The surface we are looking at was mostly helical, with a few loop residues, and it mixed exposed aromatic rings with acidic side chains. It belonged to a Leifsonia antitoxin Xre/MbcA/ParS-like toxin-binding domain-containing protein, and the binder covering it was a nanobody. Every structure and outcome here came from computation, with no affinity ever measured.

The target: MAPRGKDKEVIWLAQCLLDGIGASLLSRLAGTESPLGAYVWPEWGDPGPDAAEAARVRVAYDVWKMLAPRRGDDWVVEWLMTPNPVVGRRPADAIAADDFAGVLQAAQFVRDGDALDDPDEDEEYEEEL

The starting nanobody: QVQLVESGGGLVQPGGSLRLSCVDSRSSFSDSFANWYRQAPGKERELVAALFIRGDTVYADSVKGRFTISRDNAKNTVYLQMRDLKPEDTAVYYCNLRERGAREYGPWGQGTQVTVSS

Numbering runs sequentially along each chain, not by an antibody scheme. Each round was compared with the template, meaning the best design up to that point.

## Round 1: D56H

We began in the binder's CDR2, where D56 rested against target A23 and hydrogen-bonded to its backbone. Swapping in D56H was predicted to leave a weaker binder. The variant could not be placed reliably on the target. Histidine may be a poor stand-in for a carboxylate accepting a backbone hydrogen bond.

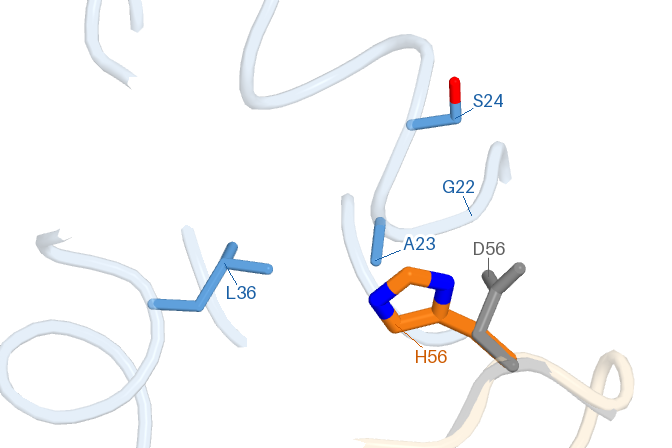
D56H laid onto the template's pose near target G22, A23 and S24, with the old side chain gray, the new one orange and target residues blue. These views use one predicted model apiece and draw its polar contacts as dashes; the text goes by what most predictions agree on, which may be fewer bonds.

## Round 2: R54Y

Nearby, binder R54 lay along target D19, G20 and I21, hydrogen-bonding to the G20 backbone and forming a salt bridge with D74. The computed call for R54Y was a loss. No dependable pose emerged. Tyrosine has no positive charge, so it presumably could not satisfy this acidic patch.

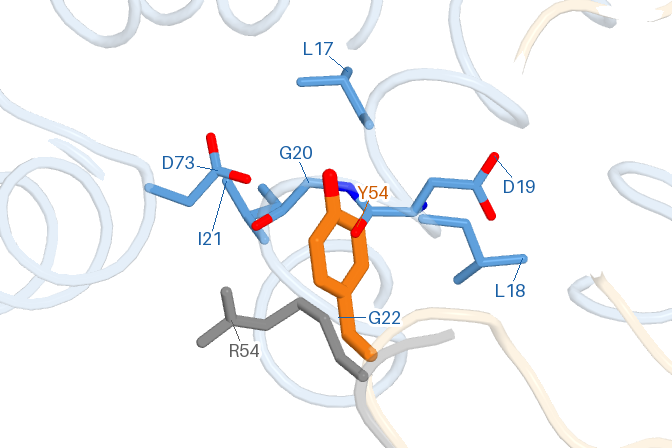
R54Y laid onto the template's pose, near target D19, G20, I21 and D73.

## Round 3: V58E and R98M

Binder V58, in CDR2, touched target W41, while R98, in CDR3, paired with target D19. With both V58E and R98M, the complex was expected to be less stable. Its arrangement was uncertain. Either a new charge beside tryptophan or the missing salt bridge could have been responsible.

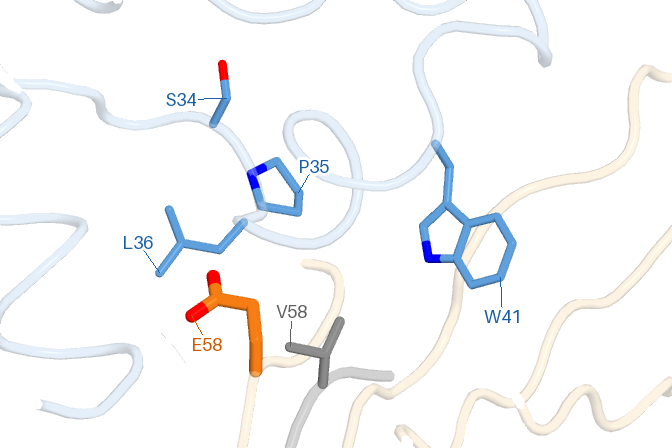
V58E, with target S34, P35, L36 and W41.

## Round 4: F52L

The ring of binder F52, in CDR2, sat against target L18, A23 and V40. F52L had essentially no predicted effect on binding. Leucine only grazed L18 and A23, yet its hydrophobic character apparently sufficed. We kept the template, phenylalanine included.

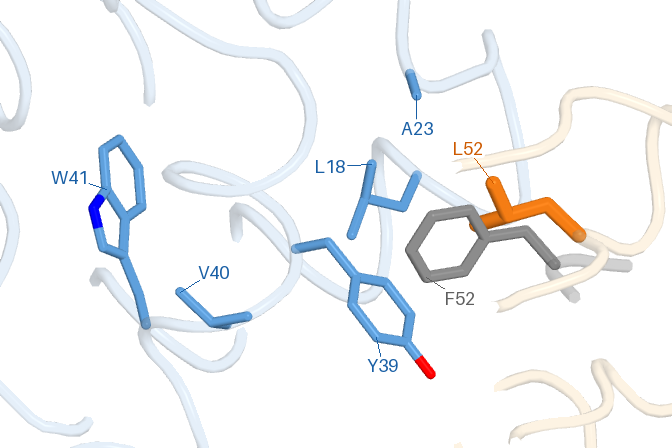
F52L, with target L18, A23 and V40.

## Round 5: I53W

Next door, binder I53 leaned on target D19. In the I53W variant, the modelled interaction was weakened. There was no trustworthy pose to inspect, but the large indole may have been hard to accommodate.

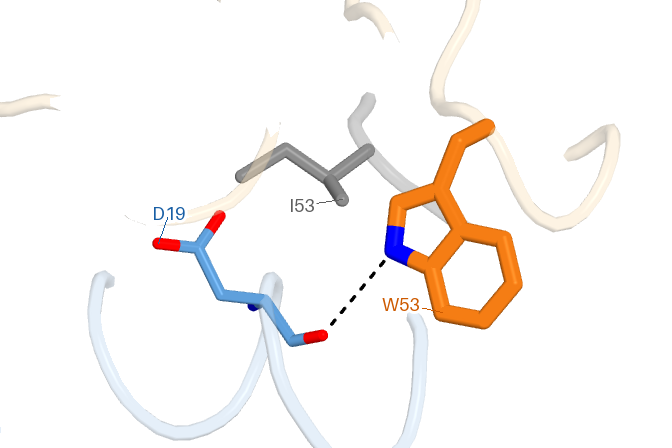
I53W, with target D19.

## Round 6: R103V

In CDR3, binder R103 formed a salt bridge with target E9 and lay against W12. The R103V variant showed reduced predicted binding. It found no well-defined position on the target. Valine was probably too short to supply either contact.

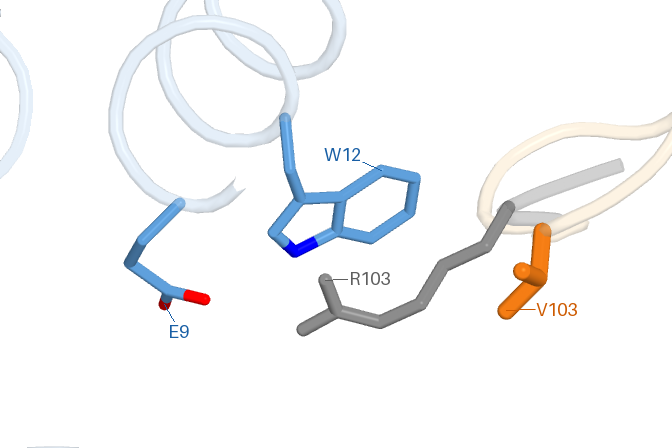
R103V laid onto the template's pose, near target E9 and W12.

## Round 7: F33I and R103Y

Binder F33, in CDR1, contacted target V40 and W41, and R103 still reached E9 and W12. Swapping in F33I and R103Y together gave a weaker binder in the prediction. The pose was unresolved, and we could not assign the loss to either substitution.

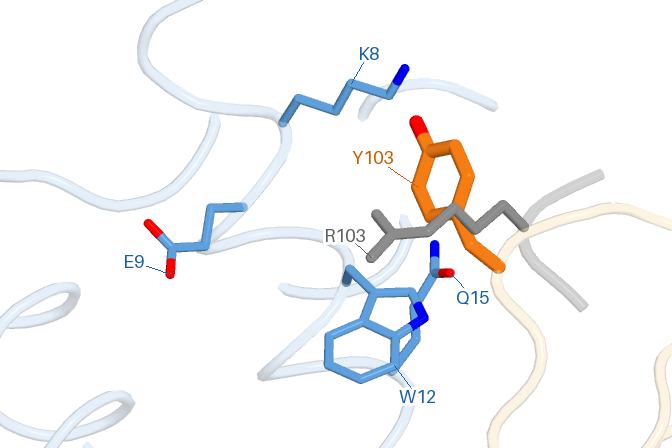
R103Y, with target K8, E9, W12 and Q15.

## Round 8: R98N

Here the substitution was R98N alone, at the binder arginine paired with target D19. The predicted verdict was a loss. No convincing complex was modelled. Asparagine is shorter and neutral, which suggested that the charge and reach of R98 mattered, consistent with round 3.

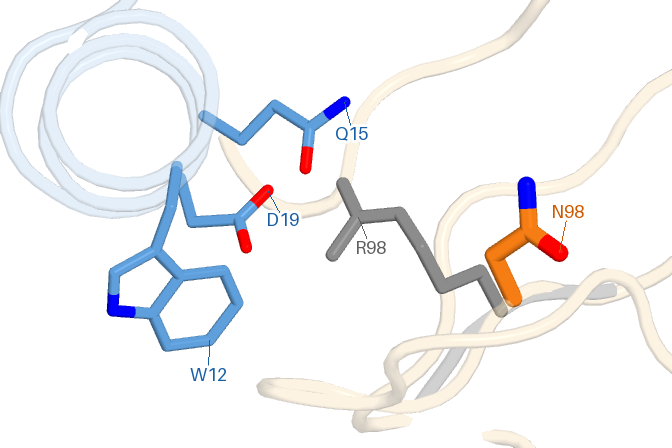
R98N laid onto the template's pose, near target W12, Q15 and D19.

## Round 9: F33N

We returned to binder F33, the ring against target V40 and W41. With F33N, the complex was predicted to be far more stable, and this became the template.

N33 hydrogen-bonded to target D19, and the whole nanobody shifted. Binder L47 left target W41 for L36, binder F52 gained target Y39, and binder R54 gained target G22. Replacing the ring with a smaller polar group may have let the binder settle differently, so the benefit need not have come from one hydrogen bond.

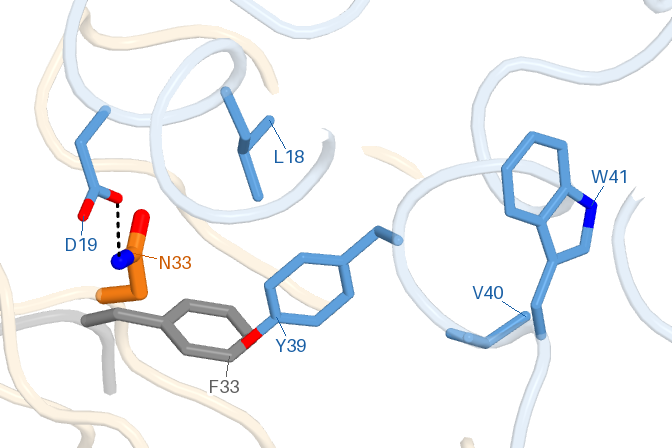
F33N, with target D19, Y39, V40 and W41.

## Round 10: N35V and R100N

In the shifted pose, binder N35, in CDR1, touched and hydrogen-bonded to target Y39. Binder R100, in CDR3, lay on target D19, bonded to its backbone and made a salt bridge with D73. The pairing of N35V and R100N was computed to be unfavorable. V35 made no consistent contact, and N100 just brushed D19. Polar interactions disappeared at both sites, and either loss could have mattered.

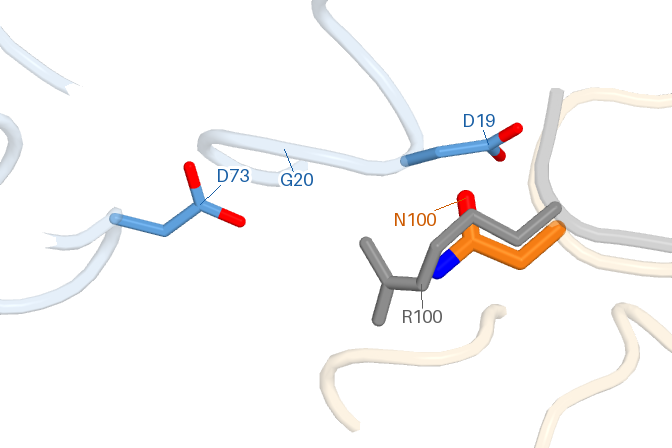
R100N, with target D19, G20 and D73.

## Round 11: R98M and Y105L

Binder R98 now touched target Q15 while keeping its D19 salt bridge, and Y105, also in CDR3, hydrogen-bonded to target Y39. In the variant with R98M and Y105L, the predicted interaction was greatly weakened. The binder could not be positioned with confidence. Losing the arginine fitted the earlier pattern, although removing the tyrosine hydroxyl may have contributed.

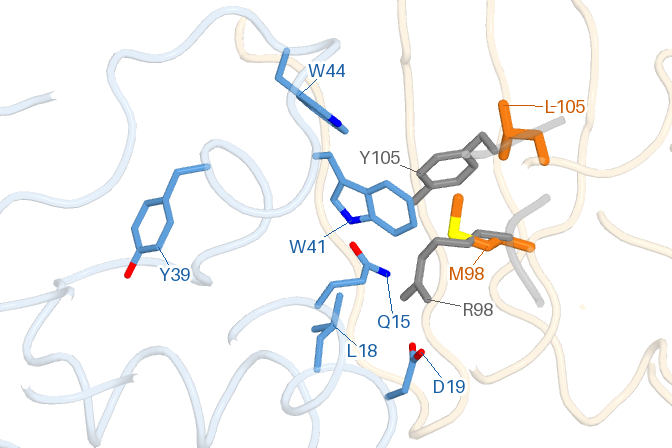
R98M and Y105L, with target Q15, D19 and Y39.

## Round 12: F52I

Binder F52 was by now nestled among target L18, A23 and Y39. The F52I variant showed reduced binding in the model. Isoleucine kept L18 and Y39 but lost A23, and framework Y37 lost touch with target W44. Leucine had been tolerated, though in the earlier pose, so shape may have mattered here beyond hydrophobicity.

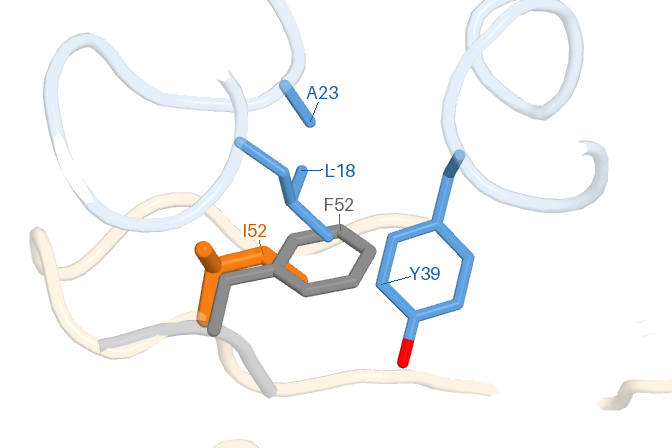
F52I, with target L18, A23 and Y39.

## Round 13: D56E

Binder D56 touched target A23 and hydrogen-bonded to the backbone of both A23 and S24. Swapping in D56E was predicted to make a stronger binder, and the template was updated.

Glutamate kept those interactions, added a further hydrogen bond to S24 and rested against G22. Unlike histidine, it preserved the carboxylate, and its extra methylene probably improved the reach. The start of a helix, with its free backbone NH groups, often suits an acid.

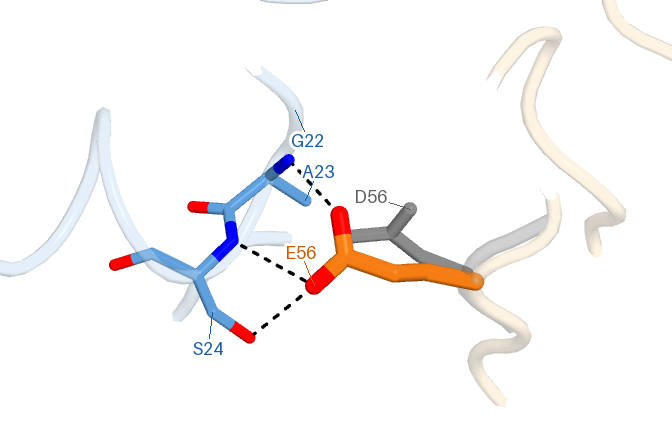
D56E, with target G22, A23 and S24.

## Round 14: N33E and R103Y

Binder N33 hydrogen-bonded to target D19, while R103 now touched only W12. The computed call for N33E with R103Y was a gain, and both were carried forward.

Y103 spread across target P3, K8, I11 and W12, and its backbone hydrogen-bonded to Q15. Binder R54 also gained contact with target D19, and binder V58 with target P35. E33, however, put a negative charge close to D19, which does not explain an improvement. The tyrosine's broad packing was a plausible contributor, but neither substitution was tested alone. Recall that R103Y had been part of a predicted loss in round 7, with a different partner and template.

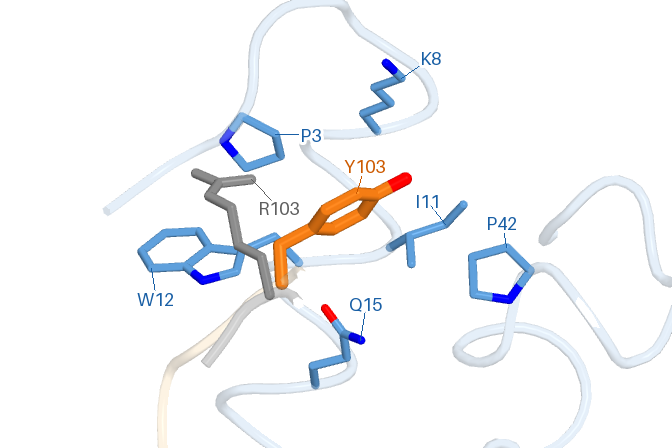
R103Y, with target P3, K8, I11, W12 and Q15.

## Round 15: F52H and R54K

Binder F52 touched target L18 and A23. Binder R54 lay on target D19 and I21, bonding to the G20 backbone and pairing with D74. With F52H and R54K, the complex was expected to be much less stable. No reliable pose remained. Histidine brought polarity to a hydrophobic spot, while lysine kept the charge but lacked arginine's hydrogen-bonding geometry. Either might have been costly.

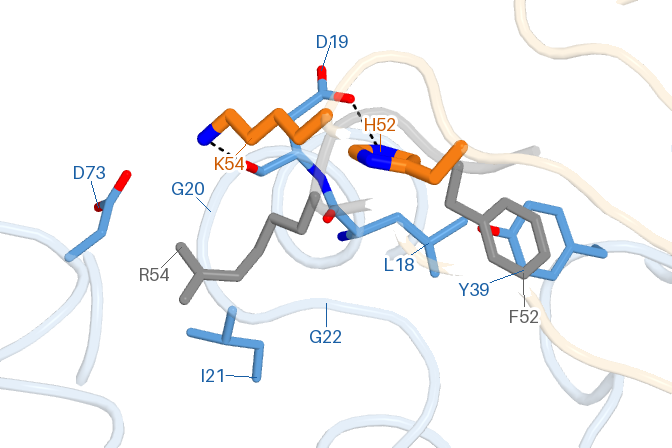
R54K and F52H, with target L18, D19, G20 and I21.

## Round 16: A50I and R54V

Binder A50, in CDR2, had no persistent target contact, whereas R54 held its network around target D19, G20, I21 and D74. Combining A50I and R54V was strongly unfavorable in the prediction. I50 skimmed target V40, and V54 made only faint contact with L18, D19, G20 and G22. Binder Y103 also lost its backbone bond to target Q15. The missing arginine was a likely cause, given round 2, though added bulk at position 50 could not be excluded.

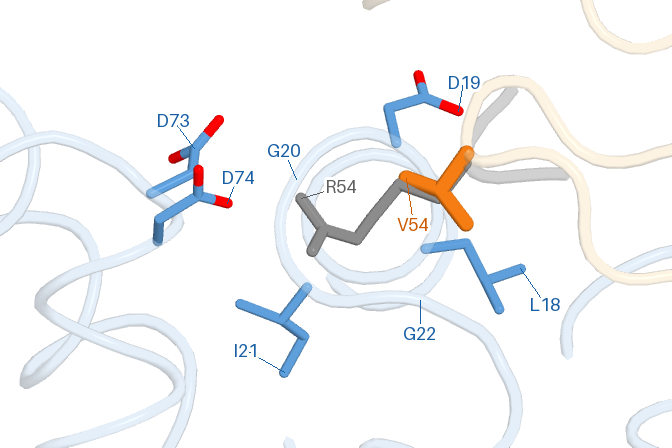
R54V, with target L18, D19, G20, G22 and D74.

## Round 17: I53N

Binder I53 still rested on target D19. In the I53N variant, the modelled interaction was sharply weakened. Its placement was too uncertain to read contacts from. With tryptophan also disfavored, this position seemed to prefer a medium-sized aliphatic side chain, even beside an aspartate.

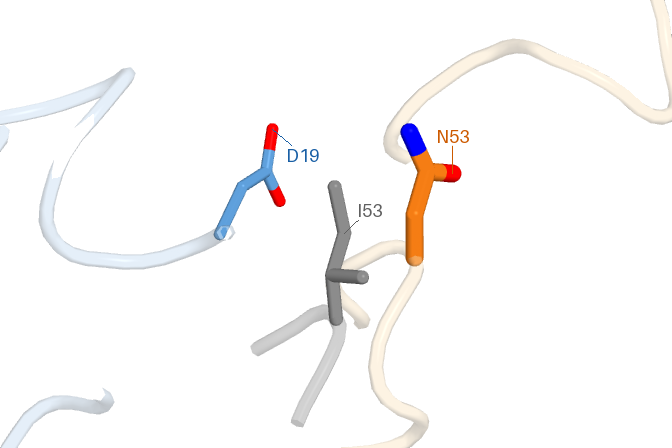
I53N, with target D19.

## What the target wanted

The best design overall came from round 14, carrying F33E, D56E and R103Y relative to the start. Its predicted binding was far better than the starting nanobody's, and its interface was modelled with confidence.

The final sequence: QVQLVESGGGLVQPGGSLRLSCVDSRSSFSDSEANWYRQAPGKERELVAALFIRGETVYADSVKGRFTISRDNAKNTVYLQMRDLKPEDTAVYYCNLRERGAYEYGPWGQGTQVTVSS

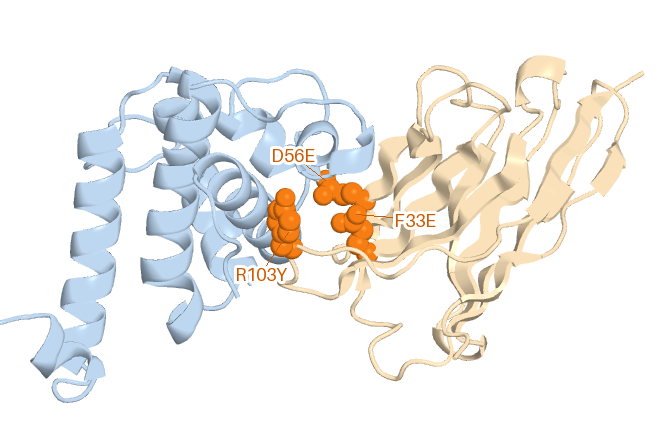
The whole final complex, with the target pale blue, the binder pale orange and the side chains that differ from the start as orange spheres.

So what did the predictions favor? They centred the interface on target D19 and its neighbours. Binder R98 paired with D19, R54 reached the G20 backbone and D74, and R100 bonded to the D19 backbone. Every variant replacing one of these arginines fared worse, although R100 was only changed alongside another residue.

Around them, the predictions favored hydrophobic side chains of suitable shape: phenylalanine at binder position 52, against target L18 and A23, and isoleucine at 53. Position 56 suited an acid, preferably glutamate, facing target A23 and S24. Position 33 did better with asparagine than with the original ring, and glutamate's own value there remained unclear. In the final setting, binder Y103 covered the patch around target W12, while Y105 rested on target W41 and P42.

The predictions argued against giving up those arginines, putting histidine at 56 or isoleucine at 52, making 53 bulky or polar, and shortening 103 to valine.